Scientist: The target is the chemotaxis protein CheD from an unclassified Methylocaldum, possibly a single domain of it: MRCIAVSPPGFQEIHLRPGDFYFGQGAVRLVTLLGSCVAVILWHPRLCLGGMCHYMLPARGHGRASEPDGRYADEAMELFRREILRAGAPSSEYRARLFGGGNMFSNRSVPAVLNVSARNVEAARNLANRLGSRIDEAHLGGVGYRKLAFELWSGETRLEHRQELIEFSTARRKNESR

The starting design is a 68-residue minibinder: MTAEEKKQDRIELLSDQAEIYATTTEEYGEFARETGDDGDREAHQFWEKGYLKLLIAALEELAKVIAQ

Structure prediction before any mutation:
Amino acid sequence: MRCIAVSPPGFQEIHLRPGDFYFGQGAVRLVTLLGSCVAVILWHPRLCLGGMCHYMLPARGHGRASEPDGRYADEAMELFRREILRAGAPSSEYRARLFGGGNMFSNRSVPAVLNVSARNVEAARNLANRLGSRIDEAHLGGVGYRKLAFELWSGETRLEHRQELIEFSTARRKNESR
Amino acid sequence: MTAEEKKQDRIELLSDQAEIYATTTEEYGEFARETGDDGDREAHQFWEKGYLKLLIAALEELAKVIAQ
Repeated sequence: MRCIAVSPPGFQEIHLRPGDFYFGQGAVRLVTLLGSCVAVILWHPRLCLGGMCHYMLPARGHGRASEPDGRYADEAMELFRREILRAGAPSSEYRARLFGGGNMFSNRSVPAVLNVSARNVEAARNLANRLGSRIDEAHLGGVGYRKLAFELWSGETRLEHRQELIEFSTARRKNESR
Repeated sequence: MTAEEKKQDRIELLSDQAEIYATTTEEYGEFARETGDDGDREAHQFWEKGYLKLLIAALEELAKVIAQ
């Protein structure tokens, strides 16, 4: 199957929320909104298939689940491994793209254990590394949120990074004392 | 940029921020439930409550802008 550059008529648009996972090919566009969460895309450029996860945490702390839950990066990796195995090509032939992990406001002093964004960014790199997929693109961290679109027919991504946010008085800012 | 275009951009931005604050509230809540340390749990719950207040504020502002 060859990748299609032109948008297919009547393609389906699927919004991925935290924990959602999609893997496939054809006339589908995946869209997602990323604050501190991270999306990982895996794309096979010759088979023209791949997928996206949207995880919110690196791993469960306690307990076990009978089925992988895409809300956790390590379990999203398992979902990818199952689909890649079913598709028949090794994970090293997929290219990885990593997006998200933004901060929604400036905090001067957040210990690493409390920094959700930083923990999710590190998990994304670990996921790609453990699958052996080369990272083609990464747009991680910083201030603001991201809107991401991924076309399963072409393998193209589109990214918008909104850094100028509306502020609310429930959290006072004292930028002059800095 | 017209007044209507500015209103629609503000609605989009508030909607996006509200969705993200809801997600971030859930993230801190899950971290609080996953930790075995009382200090870590309390710190994560503090941030959870902070983001929940931001979600509420964003939704209230969004409602005002839509009603204009």

Where does it sit?

Colleague: Its two helices lie across a site made mostly of loops. The first runs over the target's strand residues Leu33, Tyr145, Lys147 and Arg162 and on toward Met56 and Arg71. The second meets the target's loop residues Phe105, Leu114 and Phe168. All structures and binding effects here are computed predictions and may be mistaken. Each mutant is compared with the incumbent, the best design so far.

Scientist: What does changing the binder's leucine 13 to glutamate do?

Colleague: It is expected to hurt. Leu13, in the first helix, rests against the target's Tyr145 and Ile166. Glutamate gives up that hydrophobic contact and sits near the target's Glu164, which probably repels it. The binder shifts, and its Asp9 loses a salt bridge to the target's Arg162.

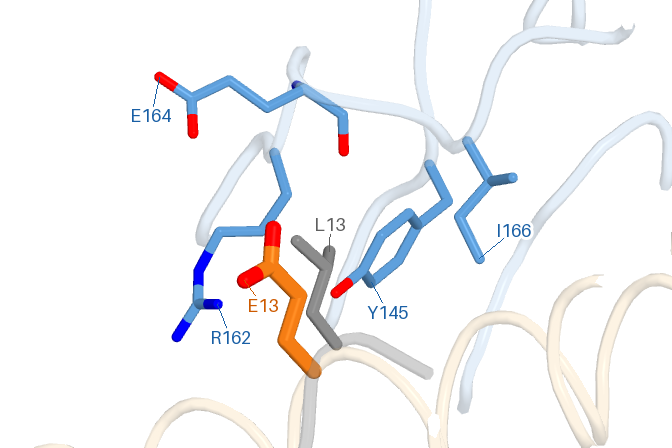
Leucine 13 to glutamate near Tyr145, Glu164 and Ile166, with the old side chain gray, the new one orange and target residues blue. Only one of the repeated predictions is pictured each time, with dashes for its possible hydrogen bonds; the text goes by what most predictions agree on, which may be fewer bonds.

Scientist: And glutamate 19 to aspartate, on the same helix?

Colleague: The predicted effect is neutral. The shorter acid still touches the target's Leu33 but drops a hydrogen bond to its His15, so that bond seems dispensable.

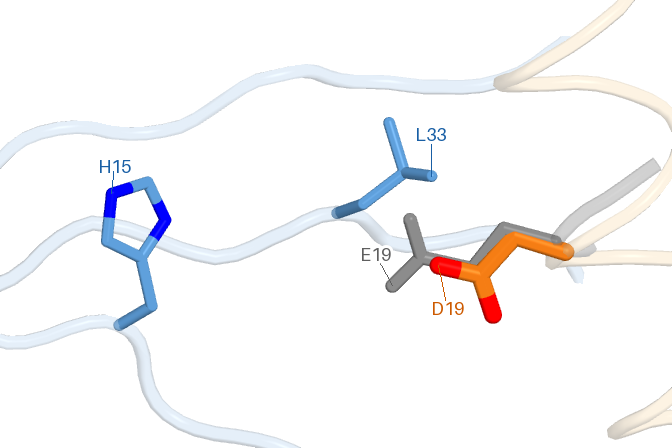
Glutamate 19 to aspartate beside the target's His15 and Leu33.

Scientist: What about glutamate 27 to tyrosine with phenylalanine 31 to glutamine?

Colleague: That mutant is far inferior by the score. Late in the first helix, Glu27 hydrogen-bonds to the target's Ser36, and Phe31 covers its Leu57. Tyr27 lies against the target's Met56 and Leu57 without that bond, Gln31 only grazes its Tyr72, and the binder moves. Either replacement could be responsible.

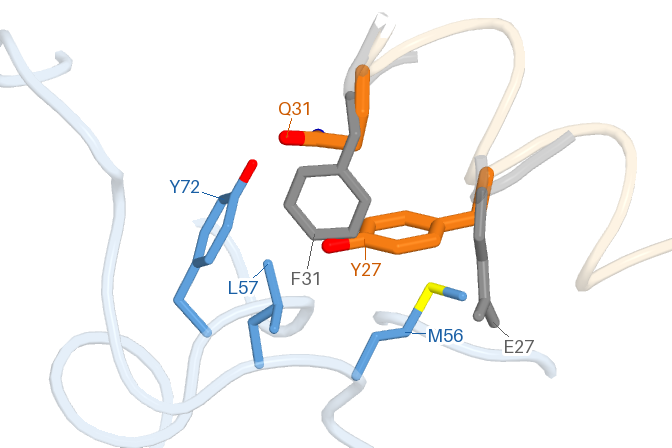
Glutamate 27 to tyrosine and phenylalanine 31 to glutamine near the target's Met56, Leu57 and Tyr72, with the old binder laid onto the new pose.

Scientist: How does leucine 14 to aspartate fare alongside isoleucine 20 to tyrosine?

Colleague: The pair is expected to hurt badly, and no reliable binding arrangement emerges. Leu14 contacts the target's Ile166 and Phe168, while Ile20 nestles among its Leu33, Gly35, Met104 and Tyr145. A charge on a greasy patch or a bulky ring in a snug space could each explain it.

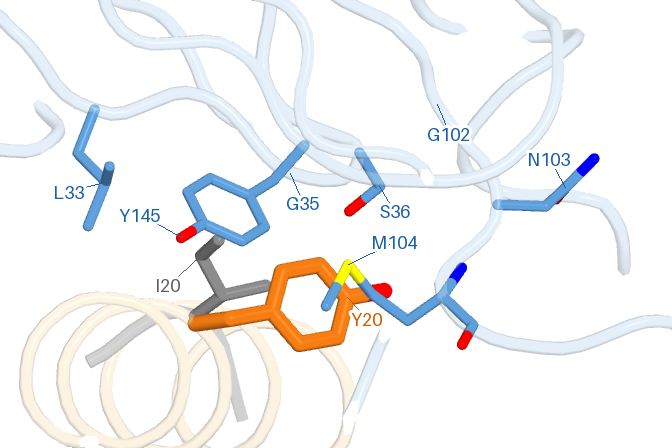
Isoleucine 20 to tyrosine near the target's Leu33, Gly35, Met104 and Tyr145, laid onto the earlier pose.

Scientist: Suppose we change aspartate 16 to leucine.

Colleague: The predicted effect is strongly negative, with no dependable placement of the binder. Asp16 lies against the target's Leu33, hydrogen-bonds to its Tyr145 and forms a salt bridge with its Lys147. Leucine can make neither polar interaction, which suggests they anchor the first helix.

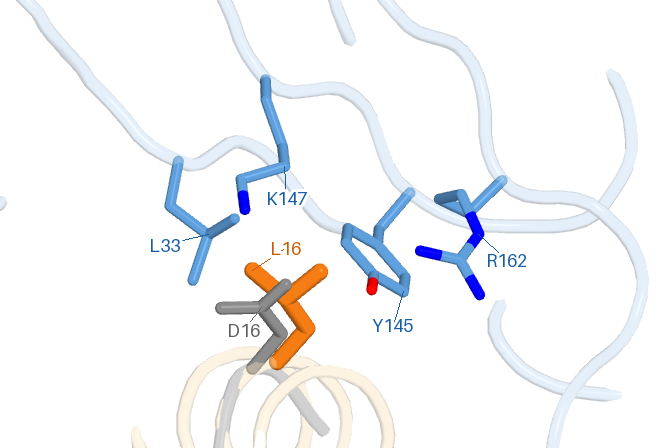
Aspartate 16 to leucine near the target's Leu33, Tyr145 and Lys147, laid onto the earlier pose.

Scientist: What happens with leucine 13 to tyrosine?

Colleague: By the score, it is much inferior. Tyrosine trades leucine's packing against the target's Tyr145 and Ile166 for a hydrogen bond to the backbone of its Glu164. The binder's Asp9 also loses its salt bridge. The new bond apparently cannot repay those losses.

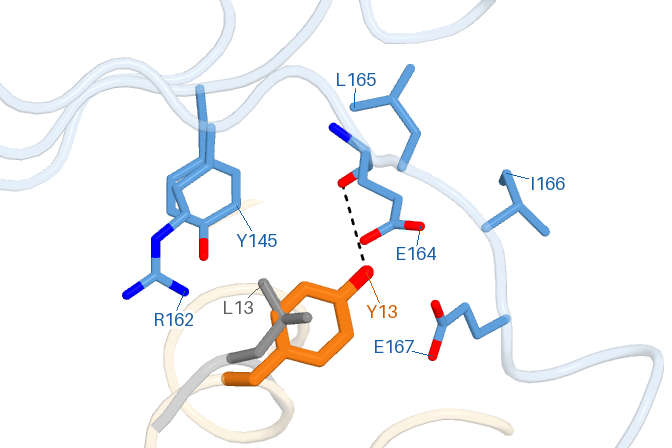
Leucine 13 to tyrosine among the target's Tyr145, Arg162, Glu164 and Ile166.

Scientist: And glutamine 17 to aspartate?

Colleague: That is expected to hurt greatly, leaving the binder's position uncertain. Gln17 lies along the target's Leu165 and Ile166 and hydrogen-bonds to the latter's backbone. Aspartate is shorter, charged and lacks a side-chain hydrogen-bond donor, so it probably cannot hold this loop.

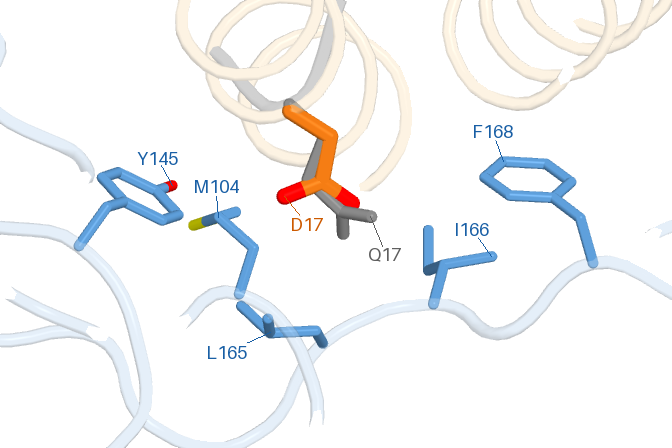
Glutamine 17 to aspartate near the target's Leu165 and Ile166, laid onto the earlier pose.

Scientist: How about isoleucine 20 to phenylalanine plus leucine 54 to tyrosine?

Colleague: The predicted effect is negative. Phe20 gains the target's Leu34 but loses its Met104. In the second helix, Tyr54 keeps leucine's contacts with the target's Phe105 and Phe168 and adds a hydrogen bond to its Met104 backbone. However, the binder shifts, breaking the salt bridges from its Asp9 and Glu12. The added bulk may displace it, though neither ring can be singled out.

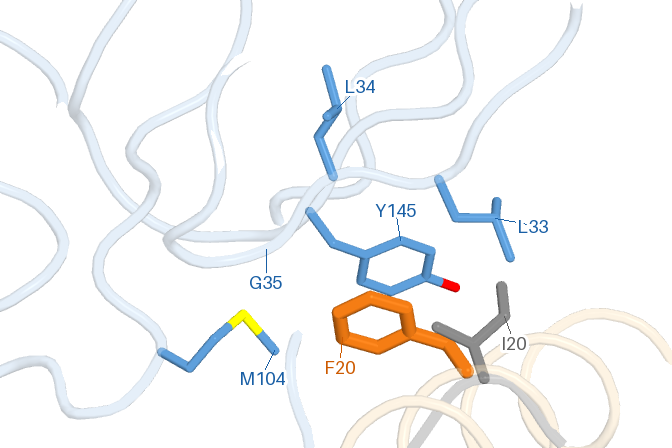
Isoleucine 20 to phenylalanine near the target's Leu33, Leu34, Met104 and Tyr145, with the old binder laid onto the new pose.

Scientist: What does glutamate 19 to arginine do?

Colleague: It is about level with the incumbent by the score. Arginine keeps the contact with the target's Leu33 and loses the bond to its His15. Charge seems to matter little here.

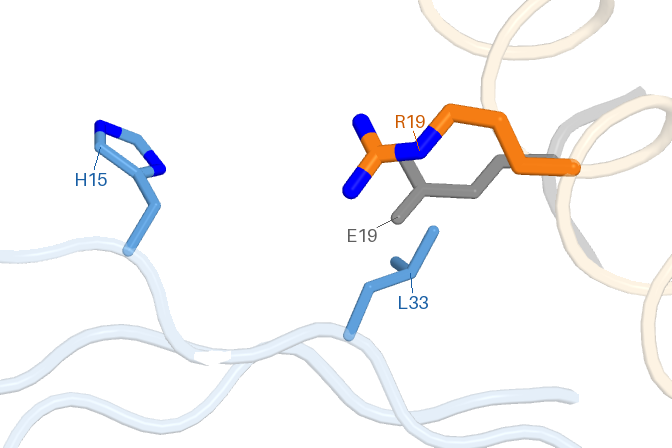
Glutamate 19 to arginine beside the target's His15 and Leu33.

Scientist: And glutamate 19 to asparagine?

Colleague: It is expected to make little difference. This uncharged side chain also touches the target's Leu33 without bonding to its His15, again suggesting a tolerant position.

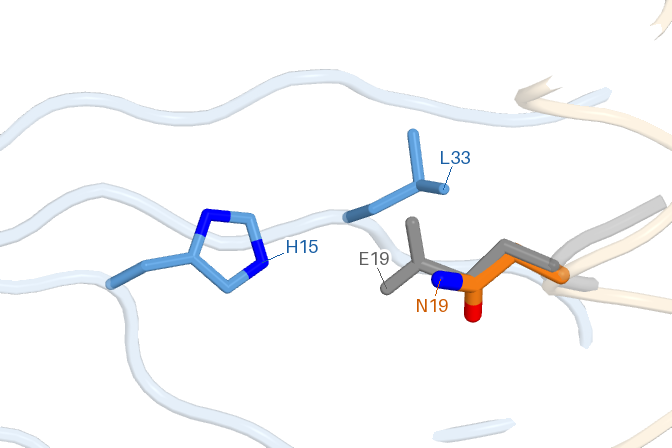
Glutamate 19 to asparagine beside the target's His15 and Leu33.

Scientist: What about phenylalanine 31 to histidine?

Colleague: The predicted effect is roughly neutral. The ring leaves the target's Leu57 to pack against and hydrogen-bond with its Tyr72. As the binder shifts, its Glu27 gains a salt bridge to the target's Arg71, while its Glu34 loses a hydrogen bond to the target's His62. The exchanges may cancel.

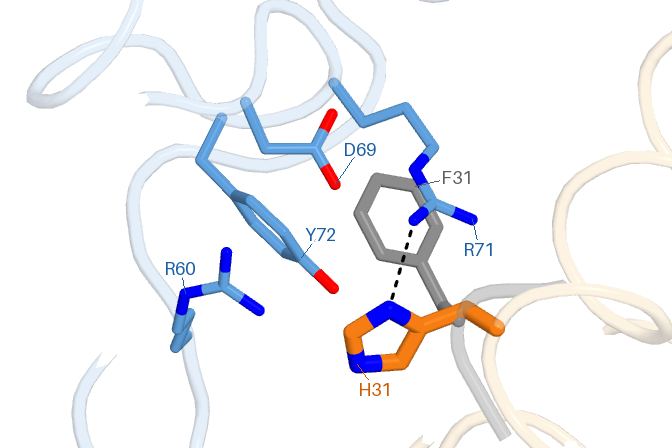
Phenylalanine 31 to histidine near the target's Arg71 and Tyr72, with the old binder laid onto the new pose.

Scientist: Take isoleucine 20 to valine with alanine 58 to tyrosine.

Colleague: This mutant is inferior by the score. Of isoleucine's target partners, the smaller Val20 retains only Leu33. Tyr58, in the second helix, keeps alanine's contact with the target's Phe168 and adds a hydrogen bond to its Ile166 backbone, but the binder's Leu14 and Leu54 lose touch with Phe168. Either replacement may be costing hydrophobic packing.

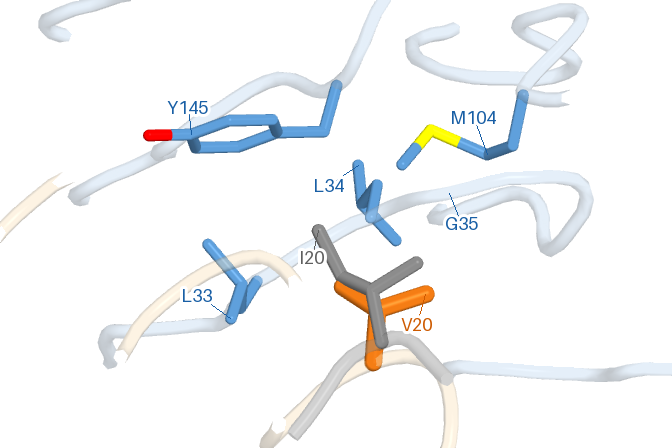
Isoleucine 20 to valine near the target's Leu33, Gly35, Met104 and Tyr145.

Scientist: What of leucine 14 to valine?

Colleague: Little change is expected. Valine only brushes the target's Ile166 and Phe168, where leucine fits closely, so tight packing from this position appears optional.

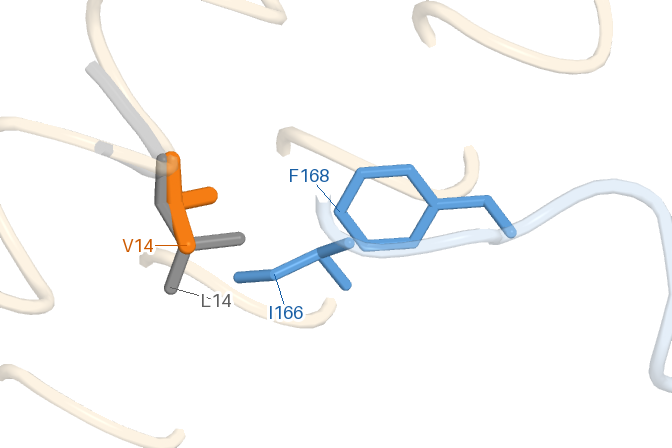
Leucine 14 to valine beside the target's Ile166 and Phe168.

Scientist: And phenylalanine 46 to leucine?

Colleague: The predicted effect is positive, and this mutant becomes the incumbent. Phe46, in the second helix, has no consistent target contact, whereas leucine meets the target's Leu114. The binder resettles: its Arg10 forms a salt bridge with the target's Glu164, and its Leu13 leaves the target's Ile166 for Arg162 and Glu164. The benefit may come from the new hydrophobic contact, the shift or both.

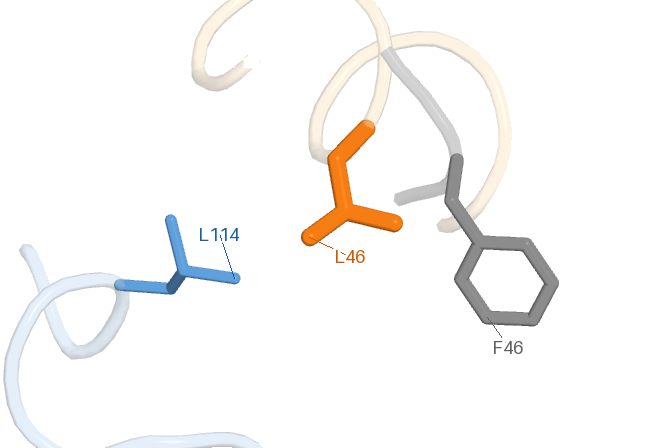
Phenylalanine 46 to leucine beside the target's Leu114.

Scientist: With Leu46 in place, what does tryptophan 47 to methionine do?

Colleague: It is expected to hurt severely. In the incumbent, Trp47 spreads across the target's Phe105, Leu114, Asn115 and Val116 and hydrogen-bonds to the Leu114 backbone. Methionine makes no lasting contact, and the binder sits differently altogether. The broad ring probably anchors the second helix.

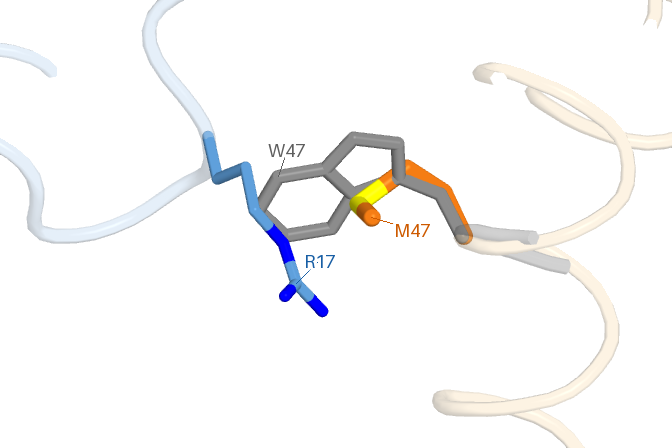
Tryptophan 47 to methionine with the target's Arg17, the old binder laid onto the new pose.

Scientist: How about tyrosine 21 to phenylalanine with glycine 50 to leucine?

Colleague: The mutant is superior by the score and becomes the incumbent, carrying both replacements forward. Phe21 touches the target's Met104 as tyrosine does. Gly50, in the second helix, scarcely reaches the target's Phe105, while leucine packs against it, though the binder's Trp47 loses its hydrogen bond. Covering that ring could help, as could leucine's greater helix preference, but neither replacement is tested alone.

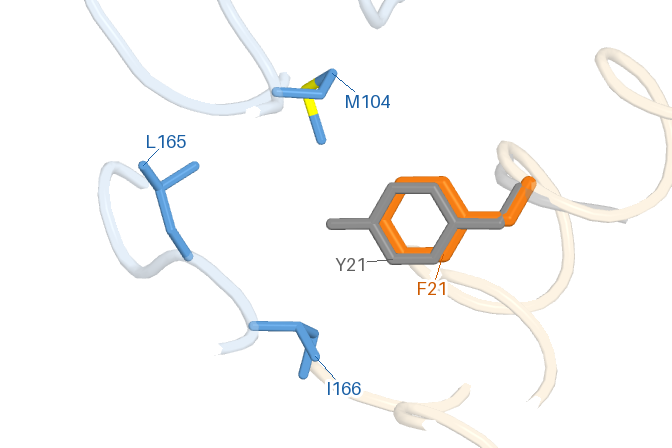
Tyrosine 21 to phenylalanine near the target's Met104, Leu165 and Ile166.

Scientist: And leucine 13 to phenylalanine?

Colleague: The predicted effect is negligible, so Leu13 stays. The ring keeps the target's Tyr145, Arg162 and Glu164 and adds its Ile166, while the binder's Gln17 loses a hydrogen bond to the Glu164 backbone. The position seems to prefer nonpolar side chains, although tyrosine and glutamate are judged in an earlier design.

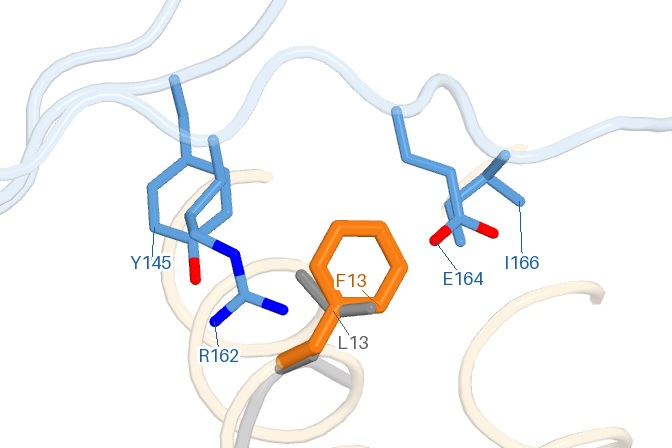
Leucine 13 to phenylalanine among the target's Tyr145, Arg162, Glu164 and Ile166.

Scientist: Which design is best overall?

Colleague: The one with phenylalanine 46 to leucine, tyrosine 21 to phenylalanine and glycine 50 to leucine. It is far superior to the start by the score, and its interface is confidently predicted: MTAEEKKQDRIELLSDQAEIFATTTEEYGEFARETGDDGDREAHQLWEKLYLKLLIAALEELAKVIAQ

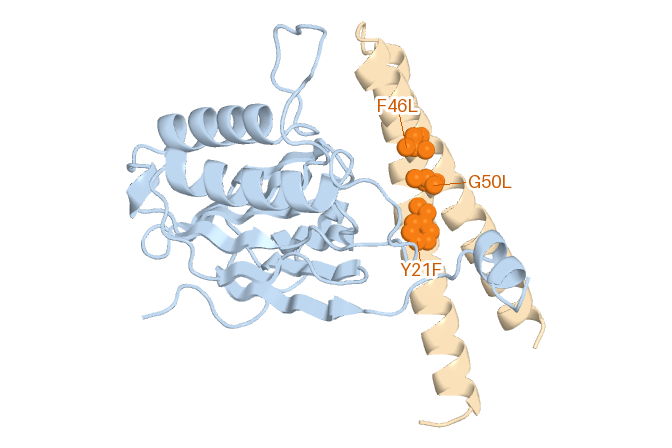
The final complex, with the target pale blue, the binder pale orange and side chains that differ from the start as orange spheres.

Scientist: So what does this target want from a binder?

Colleague: On the first helix, the predictions favor Asp16 facing the target's Tyr145 and Lys147, Gln17 bonding to its loop backbone around Glu164 to Ile166, and leucine or phenylalanine at 13. Isoleucine looks safest at 20, though the alternatives all come in paired replacements. Salt bridges from the binder's Asp9 and Glu12 to the target's Arg162 and Lys147 also seem worth keeping.

On the second helix, they favor a hydrophobic face against the target's Phe105 and Leu114, with Trp47 flanked by Leu46 and, less certainly, Leu50. Binder position 19 accepts varied polar side chains, 14 accepts valine and 31 accepts histidine.

The predictions argue against glutamate or tyrosine at 13, removing the acid at 16, putting a short acid at 17, and giving up the ring at 47. They also discourage gaining a hydrogen bond at the cost of existing packing or salt bridges.